# Changing a minibinder against subtilisin BPN'

The target, from subtilisin BPN' of the Bacillus subtilis group: MGGKSNGEKKYIVGFKQGFKSCAKKEDVISEKGGKLQKCFKYVDAASATLNEKAVEELKKDPSVAYVEEDKLYRALSATS

The starting 93-residue minibinder: SNAMEQIYNMISFIAPVAKDSIEVLKTAARLEKLLDDNYDALKDSPAFKKIVKIAGKQLKKIQKNVDKLSKKDKEKILKNMRKKGLKVAKKAQ

The site centered on the target's Phe40–Val43 loop, with Ile12, Lys38, Tyr66, Glu68 and Asp70 alongside. The binder's helix 2 lay across this surface, while helix 1 touched the loop and helix 3 reached the target's Leu72 and Leu76. All structures and binding effects described here were computed, not measured. Each mutant was compared with the reference, the best design up to that point.

1. S12K+A28L+E32R scored far below the starting design. In the binder, Ser12 had rested against the target's Tyr42, and Ala28 had grazed Val43. Glu32, in helix 2, had lain against the target's Phe40 and Tyr42 and hydrogen-bonded to the backbone of Lys41, Tyr42 and Val43. A carboxylate can accept bonds from backbone NH groups, whereas arginine is a donor. This may explain why no reliable pose emerged, though the changes were not tested separately.

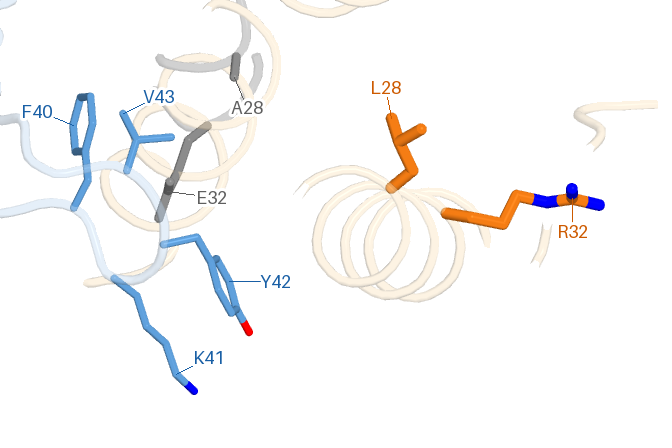
E32R and A28L overlaid on the reference pose by the target's Phe40–Val43, with old side chains gray, new ones orange and target residues blue. Only one of the repeated predictions is pictured each time, with dashes for its possible hydrogen bonds; the text counts only contacts that most of the models share.

2. A28F+A29H+K50L underperformed badly in silico. The binder's Ala29 had fitted against the target's Ile12 and Phe40, and Lys50, in helix 3, against Leu76. Rings in place of two neighboring alanines may have crowded helix 2 off the surface, but the model could not place the mutant with confidence.

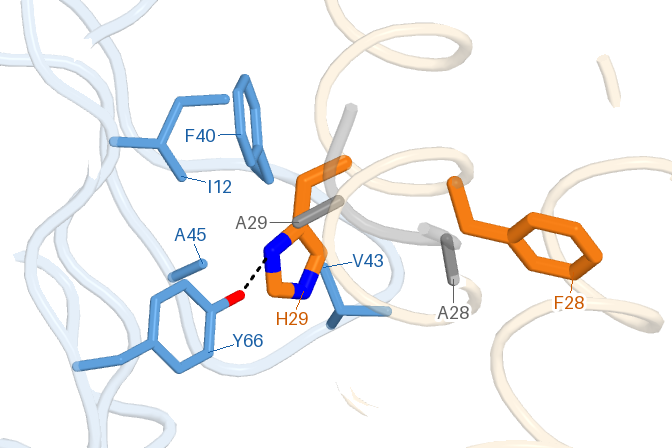
A29H and A28F with the target's Ile12, Phe40, Val43, Ala45 and Tyr66.

3. D20E+E32D+D37N was expected to hurt binding severely. The binder's loop residue Asp20 had no lasting contact, and Asp37 sat near the target's like-charged Asp70, so neutralizing it looked harmless. Aspartate at position 32 kept the charge but was one methylene shorter, perhaps too short to reach the loop backbone.

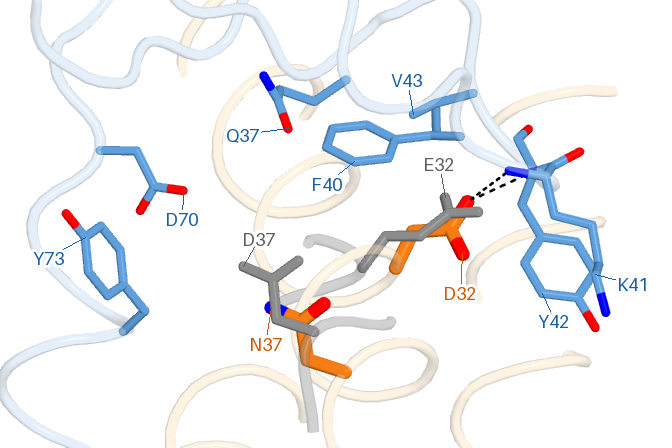
E32D and D37N with the target's Phe40–Val43, Asp70 and Tyr73.

4. D20A+K26P+E32R also fell far below the reference, with no dependable pose. Besides losing Glu32, the binder exchanged Lys26, which had leaned on the target's Tyr66, for a proline likely to distort helix 2. Either change could have been enough.

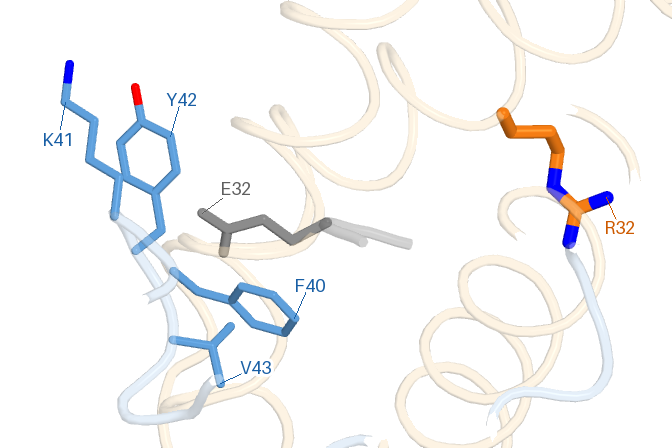
E32R overlaid on the reference pose beside the target's Phe40–Val43.

5. For K26L+E32Y, the prediction was a large loss. Leucine could in principle have replaced the binder's Lys26 against the target's Tyr66. Tyrosine at position 32, however, offered a bulky ring and a lone hydroxyl, probably a poor substitute for a carboxylate that engaged a run of backbone groups.

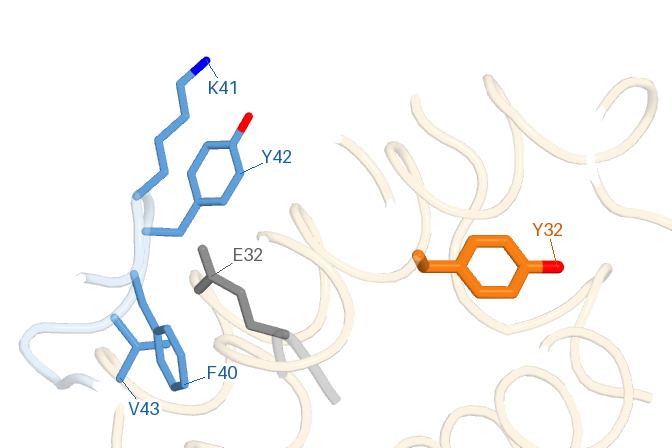
E32Y on the reference pose, with the target's Phe40–Val43.

6. K19R+R30Q+E32V scored far lower than the reference. The binder's Lys19, in the loop before helix 2, had touched the target's Gln17, and arginine was a conservative replacement. Glutamine could not reproduce the salt bridge from the binder's Arg30 to the target's Glu68, nor could valine make Glu32's hydrogen bonds. Both losses may have contributed.

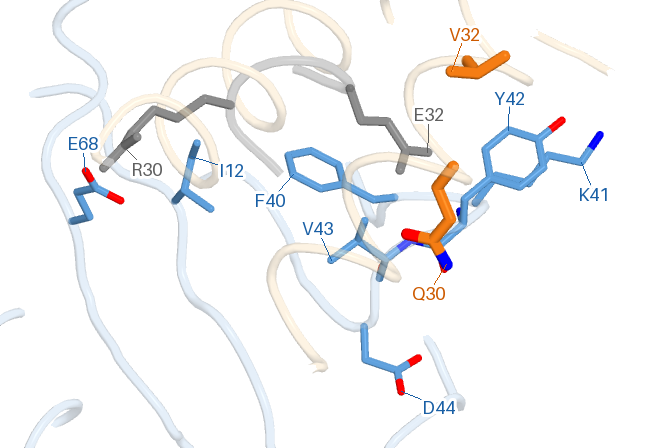
E32V and R30Q overlaid on the reference pose, near the target's Ile12, Phe40–Val43 and Glu68.

7. K19P+L25E+A28R underperformed in silico, plainly but less severely. Glu32 remained, yet the pose was still uncertain. The binder's Leu25 and Ala28 had both skimmed the target's Val43, and Leu25 also Tyr66. Charges may have been unwelcome beside these nonpolar surfaces, while proline removed the lysine that had met the target's Gln17.

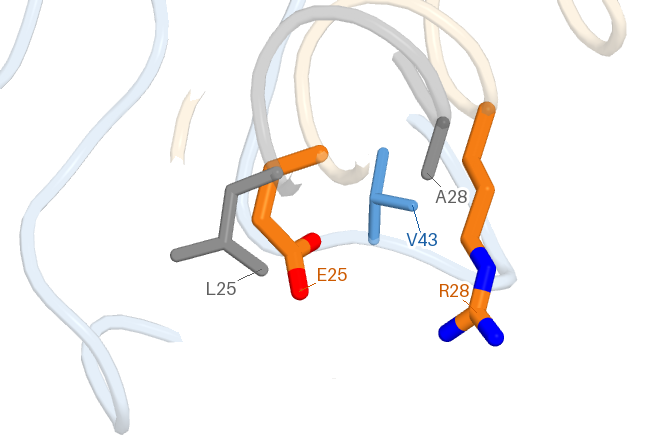
L25E and A28R beside the target's Val43.

8. K26R+E32K+L34A was expected to hurt greatly. Position 26 stayed long and basic, and the binder's Leu34 had only brushed the target's Leu76, although trimming it might have loosened the fold. The likelier cause was lysine at position 32, which reversed the charge and could not accept hydrogen bonds from the loop.

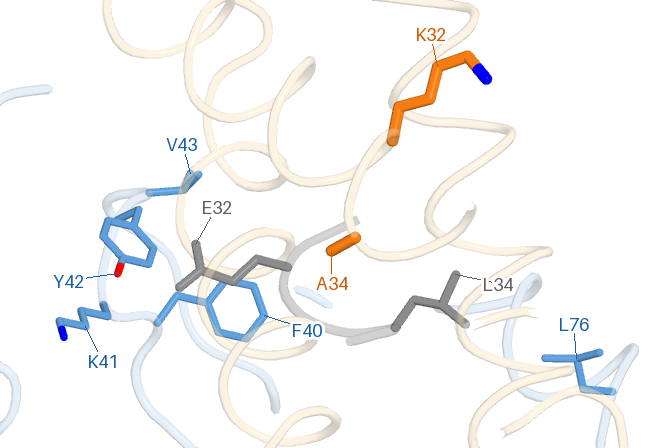
E32K and L34A on the reference pose, with the target's Phe40–Val43 and Leu76.

9. With A29L+E32R+K50R, the mutant again scored far below the reference. Arginine at binder position 50 was a mild substitution near the target's Leu76. Leucine may have been too large for Ala29's place against the target's Ile12 and Phe40, but its effect could not be separated from the loss of Glu32.

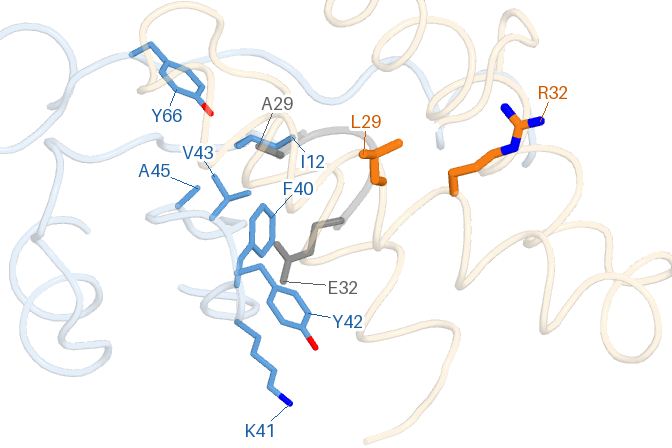
E32R and A29L overlaid on the reference pose, with the target's Ile12, Phe40–Val43 and Tyr66.

10. D20S+E32R+L34N underperformed by a wide margin in silico. The binder's Asp20 and Leu34 had contributed little direct contact, so suspicion fell once more on Glu32, though a polar residue at position 34 might also have disturbed the binder's own packing.

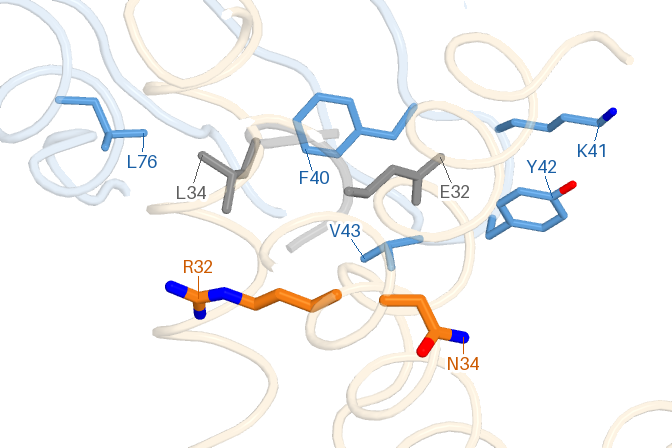
E32R and L34N on the reference pose, near the target's Phe40–Val43 and Leu76.

11. A28E+K50N was expected to hurt binding sharply. It left Glu32 in place but gave no credible pose. The new glutamate put a charge near the target's Val43, and asparagine shortened the side chain that had lain along Leu76. Such modest contacts did not clearly explain so large a loss.

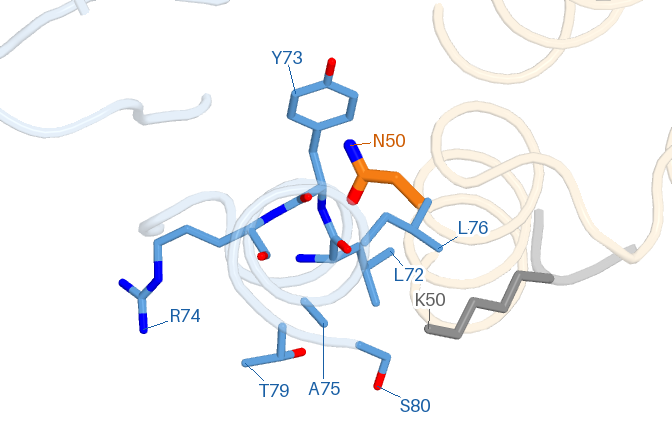
K50N with the target's Leu72–Leu76, Thr79 and Ser80.

12. A28L+K90E outperformed the starting design in silico and became the reference. Like alanine, Leu28 only grazed the target's Val43, and position 90, in helix 4, made no lasting contact before or after. The pose shifted, however. The binder's Lys26 reached the target's Glu68, and Gln63 met Val43 and hydrogen-bonded to the backbone of Asp44, while the binder's Ile11, Ser12 and Ala15 left the loop. Neither change could be credited alone, but Leu28 was evidently tolerable, making it a less likely culprit in the first mutant.

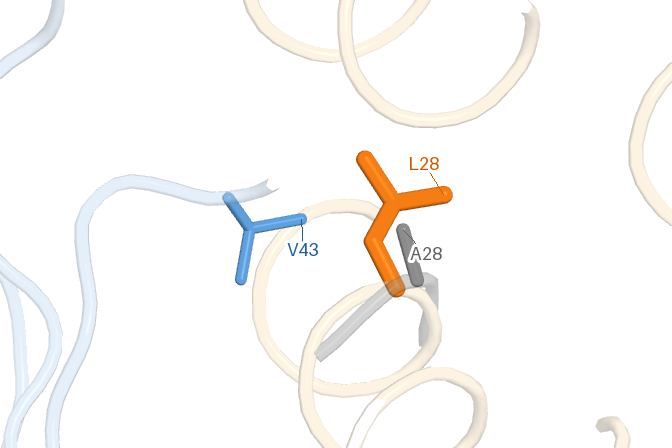
A28L next to the target's Val43.

13. F13Y+E32L+D67L scored far below the new reference. In that reference, the binder's Phe13 touched the target's Leu76, Asp67 skimmed Gln17, and Glu32 still held the Lys41–Val43 backbone. Leucine could supply nonpolar bulk at position 32 but no hydrogen bonds, and the lack of a reliable pose suggested that bulk was not enough.

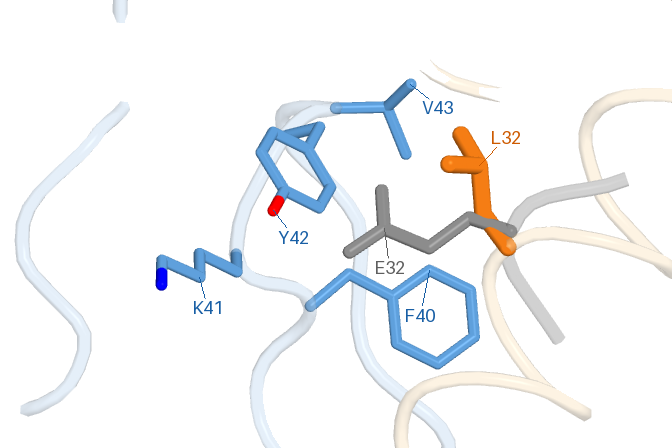
E32L overlaid on the reference pose by the target's Phe40–Val43.

14. S12K+K91Q scored about level with the reference and was not kept. Where serine had lost touch, the binder's Lys12 now lay against the target's Tyr42; Gln91, in helix 4, stayed off the target. As the pose moved, the binder's Tyr8 and Ile11 also met Tyr42 and Lys19 met Gln17, but Gln63 lost its hold on Val43 and Asp44. These gains and losses may have cancelled.

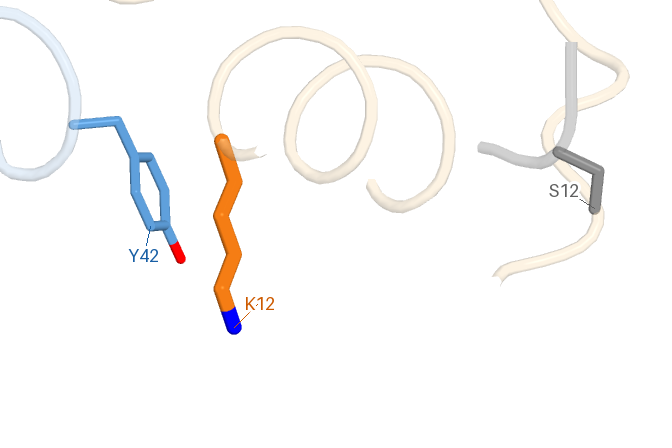
S12K by the target's Tyr42, with the old binder laid onto the new pose.

15. S12K+V17T+V66P far outperformed the reference in silico, and all three changes were carried forward. The binder's Lys12 and Tyr8 settled against the target's Tyr42, and the Gln63 contacts again disappeared. Lysine's long methylene chain suits an aromatic surface, but S12K had brought no net gain in the previous mutant. The difference may therefore have involved Thr17 in helix 1 or Pro66 in a binder loop, neither in steady contact with the target. Proline might have stiffened that loop.

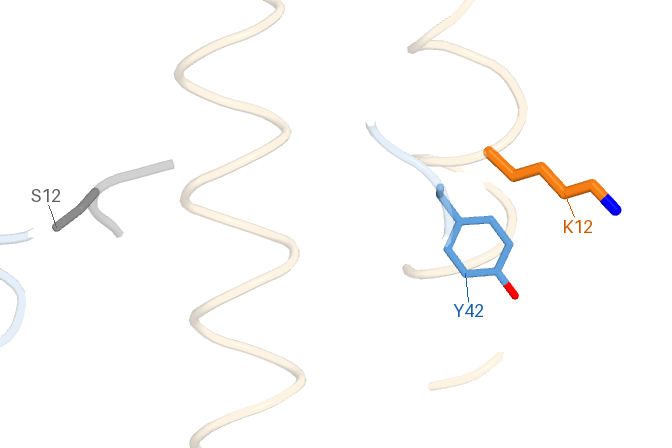
S12K and the target's Tyr42, with the earlier binder superposed on the new pose.

16. Y8K+V88L was expected to hurt, and the reference stood. Lysine at binder position 8 still touched the target's Tyr42, but a flexible chain may have covered it less well than an aromatic ring. Position 88, in helix 4, remained off the interface, though an effect on the fold could not be excluded.

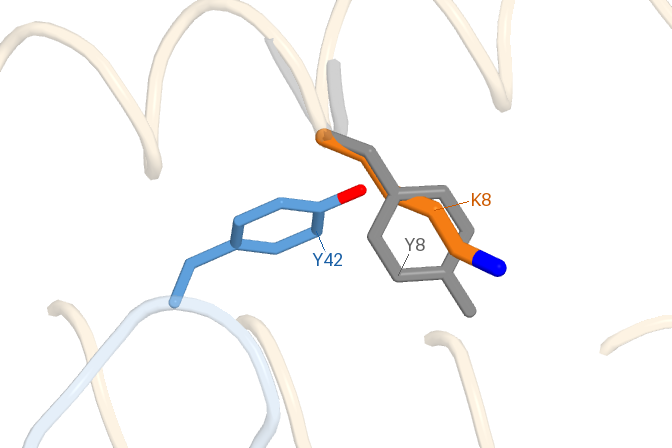
Y8K against the target's Tyr42.

17. E23D+T27L+E75L scored above the reference and was kept. Binder positions 23 and 27, in helix 2, and 75, in helix 4, made no steady target contact in either form. Elsewhere, the backbone of the binder's Ala15 and Lys19 gained hydrogen bonds to the target's Gln17, and Arg30 came to rest on Ile12. The benefit was presumably indirect, perhaps from leucines adjusting how the helices sat together.

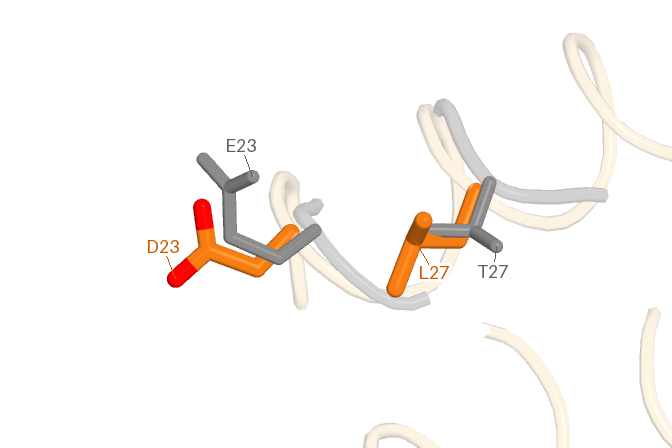
E23D and T27L, with no target residue near enough to be drawn.

This last mutant was the best overall, scoring far above the start with a confidently predicted interface. It carried S12K+V17T+E23D+T27L+A28L+V66P+E75L+K90E.

Its sequence: SNAMEQIYNMIKFIAPTAKDSIDVLKLLARLEKLLDDNYDALKDSPAFKKIVKIAGKQLKKIQKNPDKLSKKDKLKILKNMRKKGLKVAEKAQ

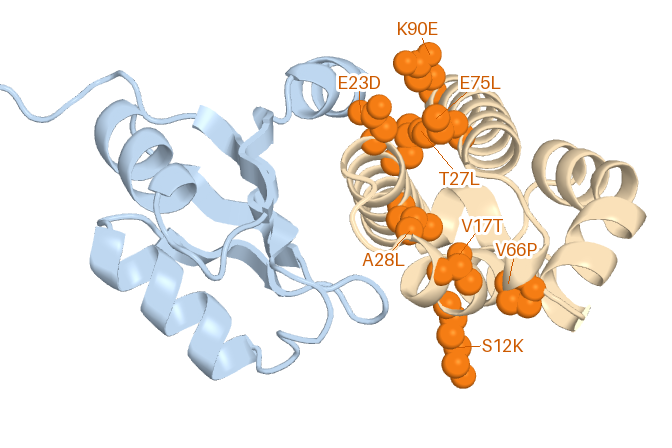
The final complex, with the target pale blue, the binder pale orange and side chains that differ from the start as orange spheres.

Against this target, the predictions favor above all a glutamate at binder position 32, lying against the target's Phe40 and Tyr42 and hydrogen-bonding to the Lys41–Val43 backbone. Every mutant that replaced it, whether with a shorter acid, a base, an aromatic or an aliphatic residue, scored far lower, although each carried other changes too.

Around it, the favored design kept a small Ala29 against the target's Phe40 and matched charges along helix 2: Lys26 with the target's Glu68, Arg30 with Glu68 and Asp70, Lys33 with Asp70, and Asp36 with Lys38. The binder's aromatic Tyr8 and long Lys12 covered the target's Tyr42, nonpolar Ile22 met Ala65 and Tyr66, and Leu25 and nearby backbone engaged Gln17.

On less direct evidence, the predictions argue against bulk at binder position 29, charge at 25 or 28, proline within helix 2 and loss of the ring at 8. They also favor exploring positions outside the interface, since every improved mutant included such a change while leaving the central contacts of helix 2 in place.